# Substitutions in a minibinder against bacterial adenylosuccinate synthetase

Target, bacterial adenylosuccinate synthetase: MKAYCTRVGGGPFPTELHDDIGERIRKVGAEFGSVTGRPRRTGWLDLPALRYAVRVNGLDGLAITKLDVLTGLEEIKVCVAYDTPSGRTTDFPHDDLERAVPVYKSLPGWKQDLASARSLDELPAECRDYLRFIETEAECRAVLVSVGSRREETIVLDDPFLR

Starting minibinder: LKGVRIVRFSPDLLAIFDEDGNLLAMLDRDDLEEYYEDILEITPEELREYLEERGYDDASDEVIEILMRFIRSQ

Structure prediction before any mutation:
């Protein structure tokens, strides 16, 4: 998973950003279709959707990629719940998504360039807190994080075989 | 000597580790599609070159075969 959300094509994307933040994430993250050149839709992380994905896919752990794309933001929002006509839920509202309104938690961003980080301890405290928040809310450990596309920019956090 | 361990993080993201937990290769189908118009037509030699450009210089034939199966298994 990326440290933020993207979507190709149409359909509901409740955490979608239509502002300068969304454009910045798209530009820095190179979020464009390789064949068409079409911009991908970008948005904040959706924890209800992530929790659902963890449950239904039998994941061995999380791979959280493109953390470096979020560098420089003053704050990072995460959808932690949805307000629906039938009330607030922490579950992904599959049947009511068009009327669901994301409830956000704001976390402090980081300014430090991540490209040279090779371990968890070398990441900014705000970045580590973001990762811990995702792990806690998804009830799933991060096994791997990336701060770039190269092998040395991939940080293995846990032995996937100790489970 | 030792076997490999395959970890699927999503339908589109697979990593391969050795028995000691070292990362041998990682492949994101979306990133591969940025490079090739039709990933089903990729040869093992093209995949090896793709991996080498990303720092995976020593992928074994077994690792390449696992990744080729992953690419084609859509």
């Amino acid at each position: 998973m990326k440290a933020y959300c993207t979507r190709v094509g149409g359909g509901p994307f409740p955490t979608e950003l239509h502002d300068d933040i969304g454009e910045r994430i798209r530009k820095v993250g190179a979020e464009f279709g390789s064949v068409t050149g079409r911009p991908r839709r970008t948005g904040w992380l959706d924890l209800p959707a992530l929790r659902y994905a963890v449950r239904v896919n039998g994941l061995d752990g999380l791979a959280i990629t493109k953390l470096d794309v979020l560098t420089g933001l003053e704050e990072i929002k995460v959808c932690v719940a949805y307000d629906t006509p039938s009330g607030r839920t922490t579950d992904f509202p599959h049947d009511d998504l068009e009327r669901a309104v994301p409830v956000y938690k704001s976390l402090p961003g980081w300014k430090q360039d991540l490209a040279s980080a090779r371990s968890l301890d070398e990441l900014p405290a705000e970045c580590r807190d973001y990762l811990r928040f995702i792990e806690t809310e998804a009830e799933c450990r991060a096994v791997l994080v990336s701060v770039g596309s190269r092998r040395e920019e991939t940080i293995v956090l846990d032995d996937p075989f100790l489970r | 000597l030792k076997g490999v361990r395959i970890v699927r993080f999503s339908p589109d993201l697979l990593a391969i580790f050795d028995e000691d937990g070292n990362l041998l290769a990682m492949l994101d189908r979306d990133d591969l599609e940025e490079y090739y118009e039709d990933i089903l037509e990729i040869t093992p030699e093209e995949l090896r070159e793709y991996l080498e450009e990303r720092g995976y210089d020593d992928a074994s034939d077994e690792v390449i075969e696992i990744l080729m199966r992953f690419i084609r298994s859509q």

All structures and binding changes here were predicted by a computational model, and none was measured.

## R8Q and F9R

In the binder's first strand, R8 grazed target L59, while F9 rested against target G61, L62, A63, V143 and L144. The double mutant underperformed in silico and could not be placed reliably. Pushing a charge into that nonpolar patch was probably costly.

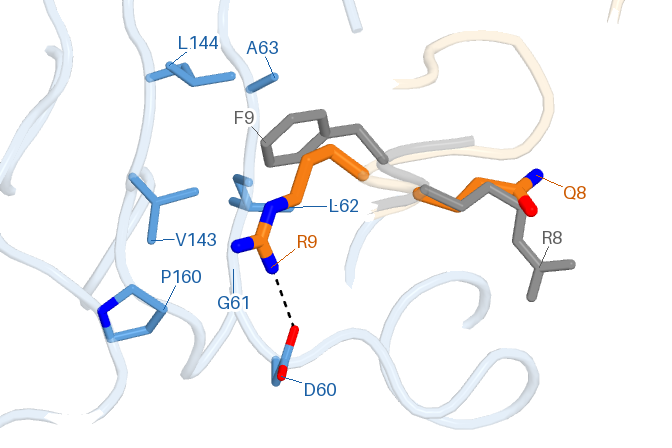
F9R and R8Q near target A63, V143 and L144, with old side chains gray, new ones orange and target residues blue. Only one of the repeated predictions is pictured each time, with dashes for its possible hydrogen bonds; only those that persist from model to model count as bonds in the text.

## E33N and G55W

The binder's E33, in the first helix, lightly touched target S34, and its loop residue G55 brushed target R150 and R151. The modelled interaction got weaker. No dependable binding arrangement emerged, leaving the cause unclear.

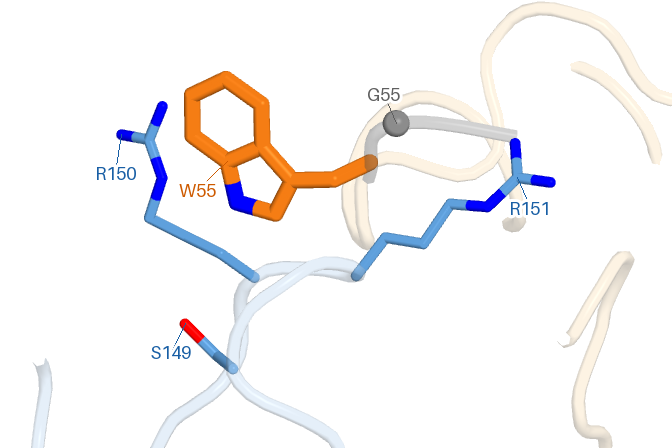
G55W beside target S149, R150 and R151.

## L13I and E34M

Binder L13, in the second strand, skimmed target M1, A63 and T65. Binder E34, in the first helix, made only glancing contact with target A30, S34 and R40. This mutant outperformed the starting design in silico and became the best design so far.

I13 behaved like the leucine, but M34 settled against target A30 and hydrogen-bonded through its backbone to target S34. The backbone of binder D30 also gained a hydrogen bond to target R40. Methionine may have seated the helix more closely, though it was not tested alone.

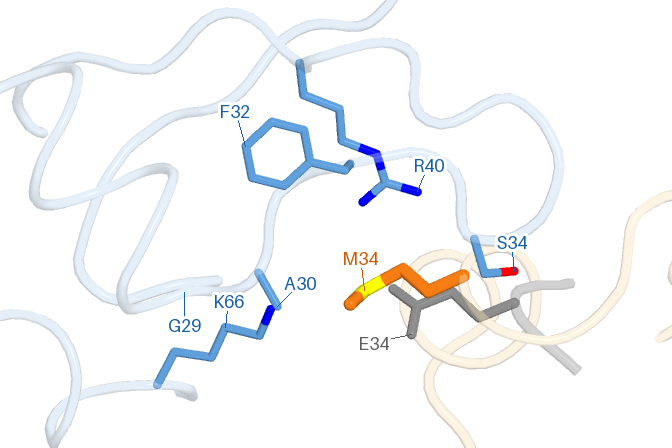
E34M among target A30, F32, S34 and R40.

## L24A and E37D

In the binder, third-strand L24 grazed target R151 and loop residue E37 lay against target V35. Shortening both was predicted to be harmful. A24 had no lasting contact and D37 hardly reached V35, losses that apparently outweighed a closer fit of binder I13 to target A63.

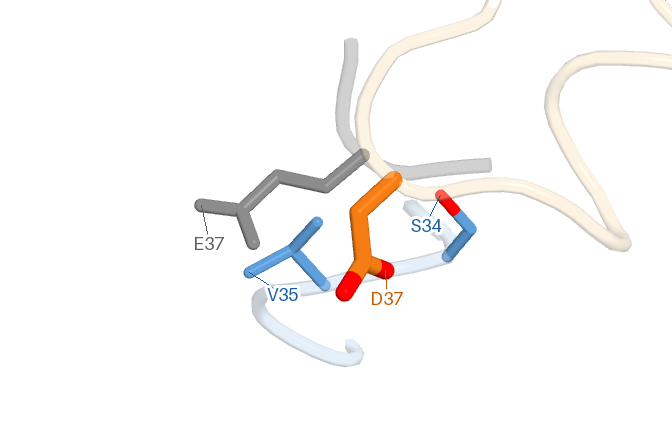
E37D next to target S34 and V35.

## G21M and L24Y

The binder's loop residue G21 had no consistent partner, and its L24 only brushed target R151. These substitutions were predicted to be harmless but brought no real gain, so neither was kept. M21 reached target D159 and P160, binder I13 leaned on target A63, and Y24 remained peripheral. Extra contact did not translate into better predicted binding.

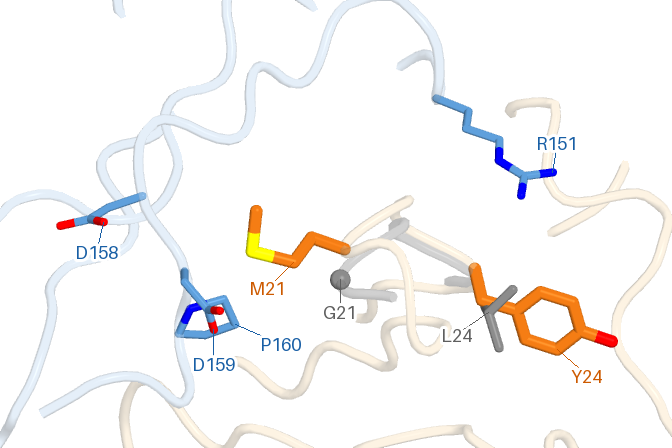
G21M and L24Y with target R151, D159 and P160.

## R5W and F17D

Binder R5, in the first strand, sat against target F161, and binder F17, in the second, covered target V156, P160 and F161. The pair was predicted to destabilize the complex severely, and the binder's position became uncertain. Aspartate likely suited that greasy surface poorly, although the tryptophan may have contributed.

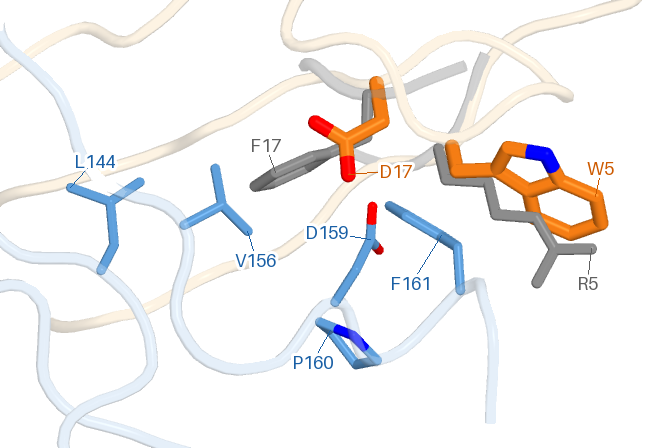
F17D and R5W near target V156, P160 and F161.

## V7L and F9L

Along the binder's first strand, V7 contacted target P160 and F161, and F9 occupied the patch around target A63, V143 and L144. With leucine at both positions, the modelled interaction got much stronger, making this the best design so far.

L7 shifted to target D60. L9 kept most of the patch and formed a backbone hydrogen bond with target A63. Binder R8 now hydrogen-bonded through its backbone to target D60, and binder S10 bonded to the backbone of target M1, while binder R5 and F17 let go of target F161. Together, the leucines seem to have let the strand lie close enough to pair with the target's backbone.

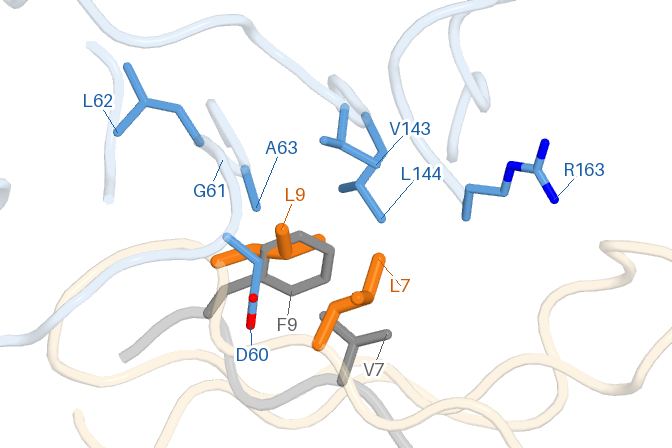
F9L and V7L with target D60, A63, V143 and L144.

## L9H and I13Q

Binder L9 filled the patch by target A63, V143 and L144, and binder I13 also leaned on A63. This mutant underperformed badly in silico, with no trustworthy placement. Both new side chains were polar, and probably ill suited to covering a nonpolar surface.

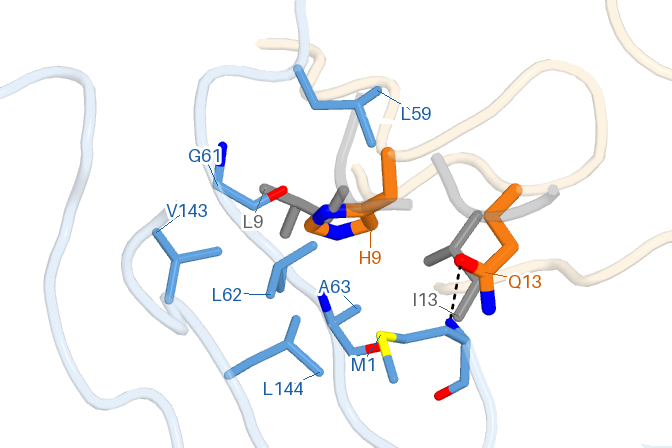
L9H and I13Q around target A63, V143 and L144.

## Y35S and Y56E

The backbone of binder Y35, in the first helix, hydrogen-bonded to target S34, and the binder's loop residue Y56 lay against target R151. Replacing both tyrosines was predicted to be very harmful.

The new residues only grazed those partners. Binder D58 lost its salt bridge to R151, and contacts with target M1 and T154 gave way to others at P160 and F161. Despite its opposite charge, glutamate may have supported the arginine less well than a flat ring had.

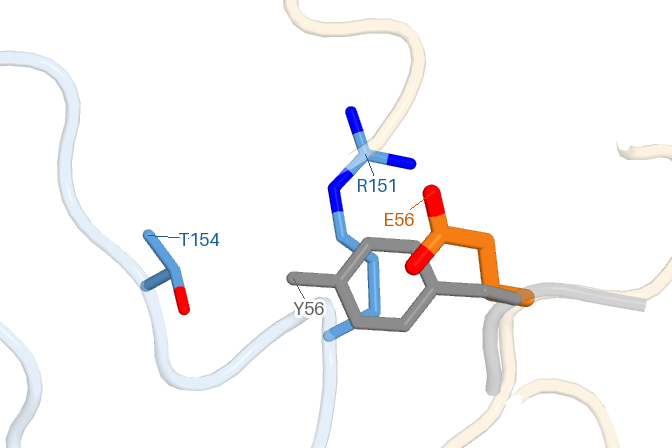
Y56E beside target R151 and T154.

## P11V and D30N

The binder's loop residue P11 skimmed target A53, N57 and L59, while its D30, in the first helix, formed salt bridges with target K2 and R40. The modelled interaction weakened. V11 stayed marginal, and N30 kept the backbone hydrogen bond to R40 but lost the salt bridges. The missing charge is a plausible cause, as is the loss of proline's stiffness.

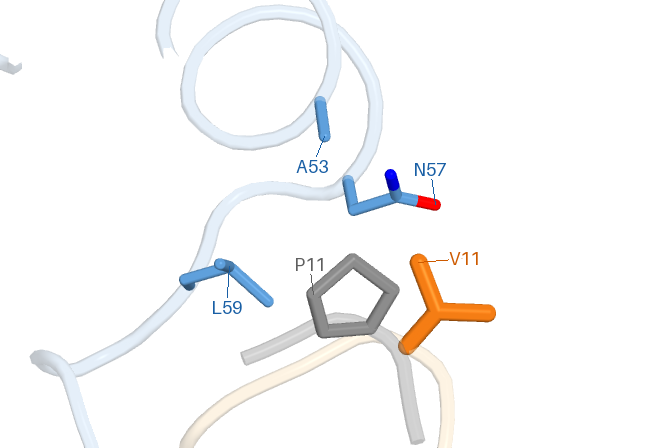
P11V near target A53, N57 and L59.

## E37S and G55W

In the binder's loops, E37 rested on target V35 and G55 lightly touched target R150 and R151. The substitutions were predicted to destabilize the complex greatly.

S37 lost hold of the target. W55 pressed against target R150 and E152, but binder E53 lost its backbone hydrogen bond to R150 and binder D58 its salt bridge to R151. The bulky ring may have displaced the loop, which would also fit the earlier W55 mutant.

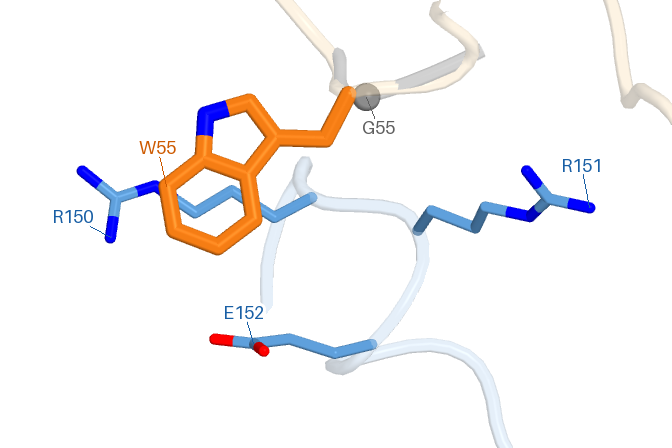
G55W against target R150, R151 and E152.

## F17W and E33G

Binder F17 contacted target V156, and binder E33 just reached target R40. The mutant underperformed in silico. W17 moved over to target V143 and L144, binder L23 came off target T154, and G33 still grazed R40. The larger ring may have disturbed the fit, or glycine may have loosened the helix.

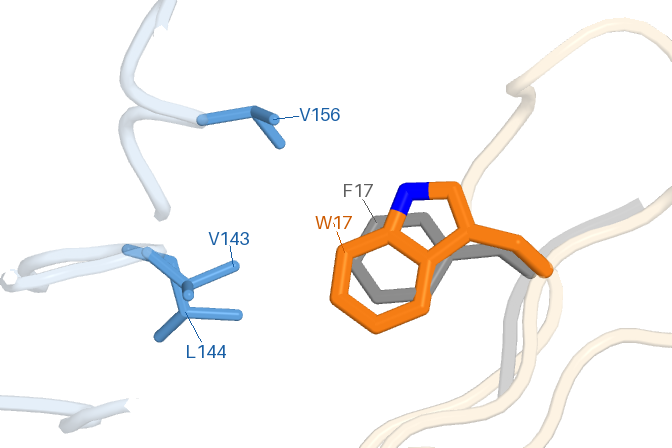
F17W with target V143, L144 and V156.

## L9M and Y56P

Binder L9 sat in the patch around target A63 and L144, and binder Y56 flanked target R151. The modelled interaction became far weaker, and the binder could not be positioned with confidence. Proline removed the ring and may have distorted the loop, so this says little about methionine alone.

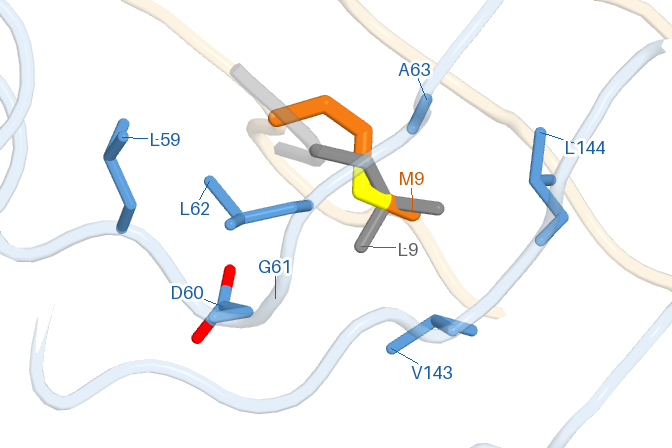
L9M among target A63, V143 and L144.

## R5Y and L7H

In this design, binder R5 lay against target R163 and binder L7 against target D60. The changes were predicted to be harmful. Y5 found no stable partner and H7 only brushed target D60 and F161, suggesting that neither ring fitted this end of the strand as snugly.

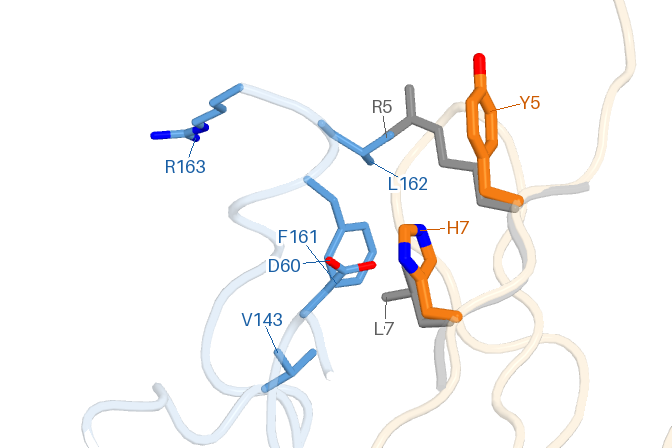
L7H and R5Y near target D60, F161 and R163.

## R8Q and D31E

Binder R8 rested on target L59 and hydrogen-bonded through its backbone to target D60. Binder D31, in the first helix, only grazed target K66. The pair was predicted to stabilize the complex and was carried forward.

Q8 preserved the arginine's contacts. Binder E31 formed salt bridges with target K2, R40 and K66, despite lying near the target's own E31, while binder S10 lost hydrogen bonds to target M1 and A63. Glutamate's extra methylene probably brought its charge within reach of the basic cluster.

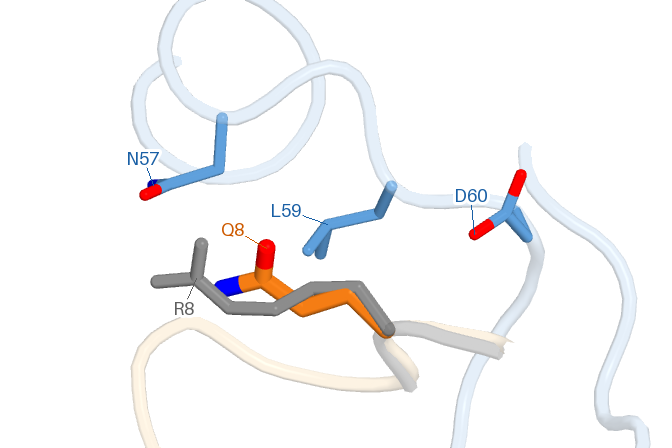
R8Q beside target N57, L59 and D60.

## Q8R and S10G

On the binder's first strand, Q8 engaged target L59 and D60, and S10 lay against target M1. The modelled interaction was essentially unchanged, and the substitutions were not kept. R8 added a hydrogen bond to target N57, but G10 left M1 and binder P11 drew back from N57. These effects may have cancelled, or both side chains may matter little.

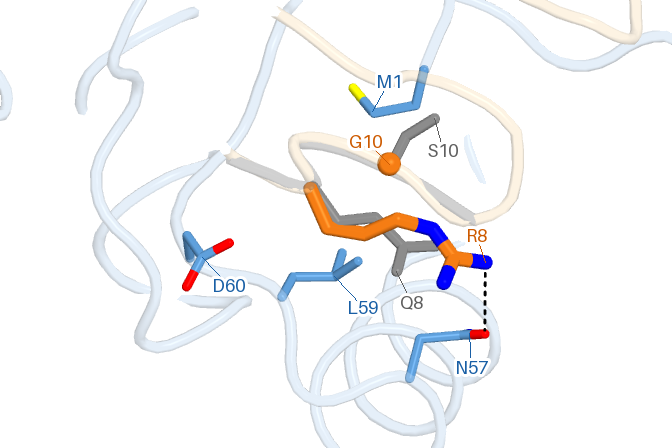
Q8R and S10G with target M1, N57, L59 and D60.

## The best design and what this target wants

The best design overall carried V7L, R8Q, F9L, L13I, D31E and E34M. It far outperformed the starting design in silico, with a confidently predicted interface.

Its sequence: LKGVRILQLSPDILAIFDEDGNLLAMLDRDELEMYYEDILEITPEELREYLEERGYDDASDEVIEILMRFIRSQ

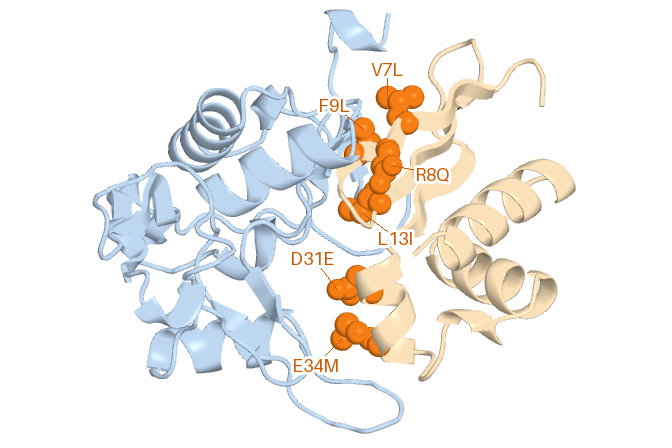
The final complex, with the target pale blue, the binder pale orange and side chains that differ from the start as orange spheres.

The predictions favor a binder strand whose backbone pairs with target D60 and A63. Leucines at binder positions 7 and 9 suited it best, with L9 on the nonpolar patch at target V143 and L144. Position 8 accepted arginine or glutamine. Nearby, binder I13, F17 and M26 supplied hydrophobic cover for target A63, V156 and L144, respectively.

On the first helix, the predictions favor acids at binder positions 30 and 31, with the longer glutamate at 31, facing target K2, R40 and K66. Binder M34 and Y35 held the loop around target S34. At target R151, they favor keeping a small G55, an aromatic Y56 and an acidic D58 in the binder.

Since substitutions came in pairs, individual blame is uncertain. Still, the predictions argue against polar or charged side chains at binder positions 9, 13 and 17, tryptophan at 17 or 55, shortening E37, and giving up the tyrosine at 56.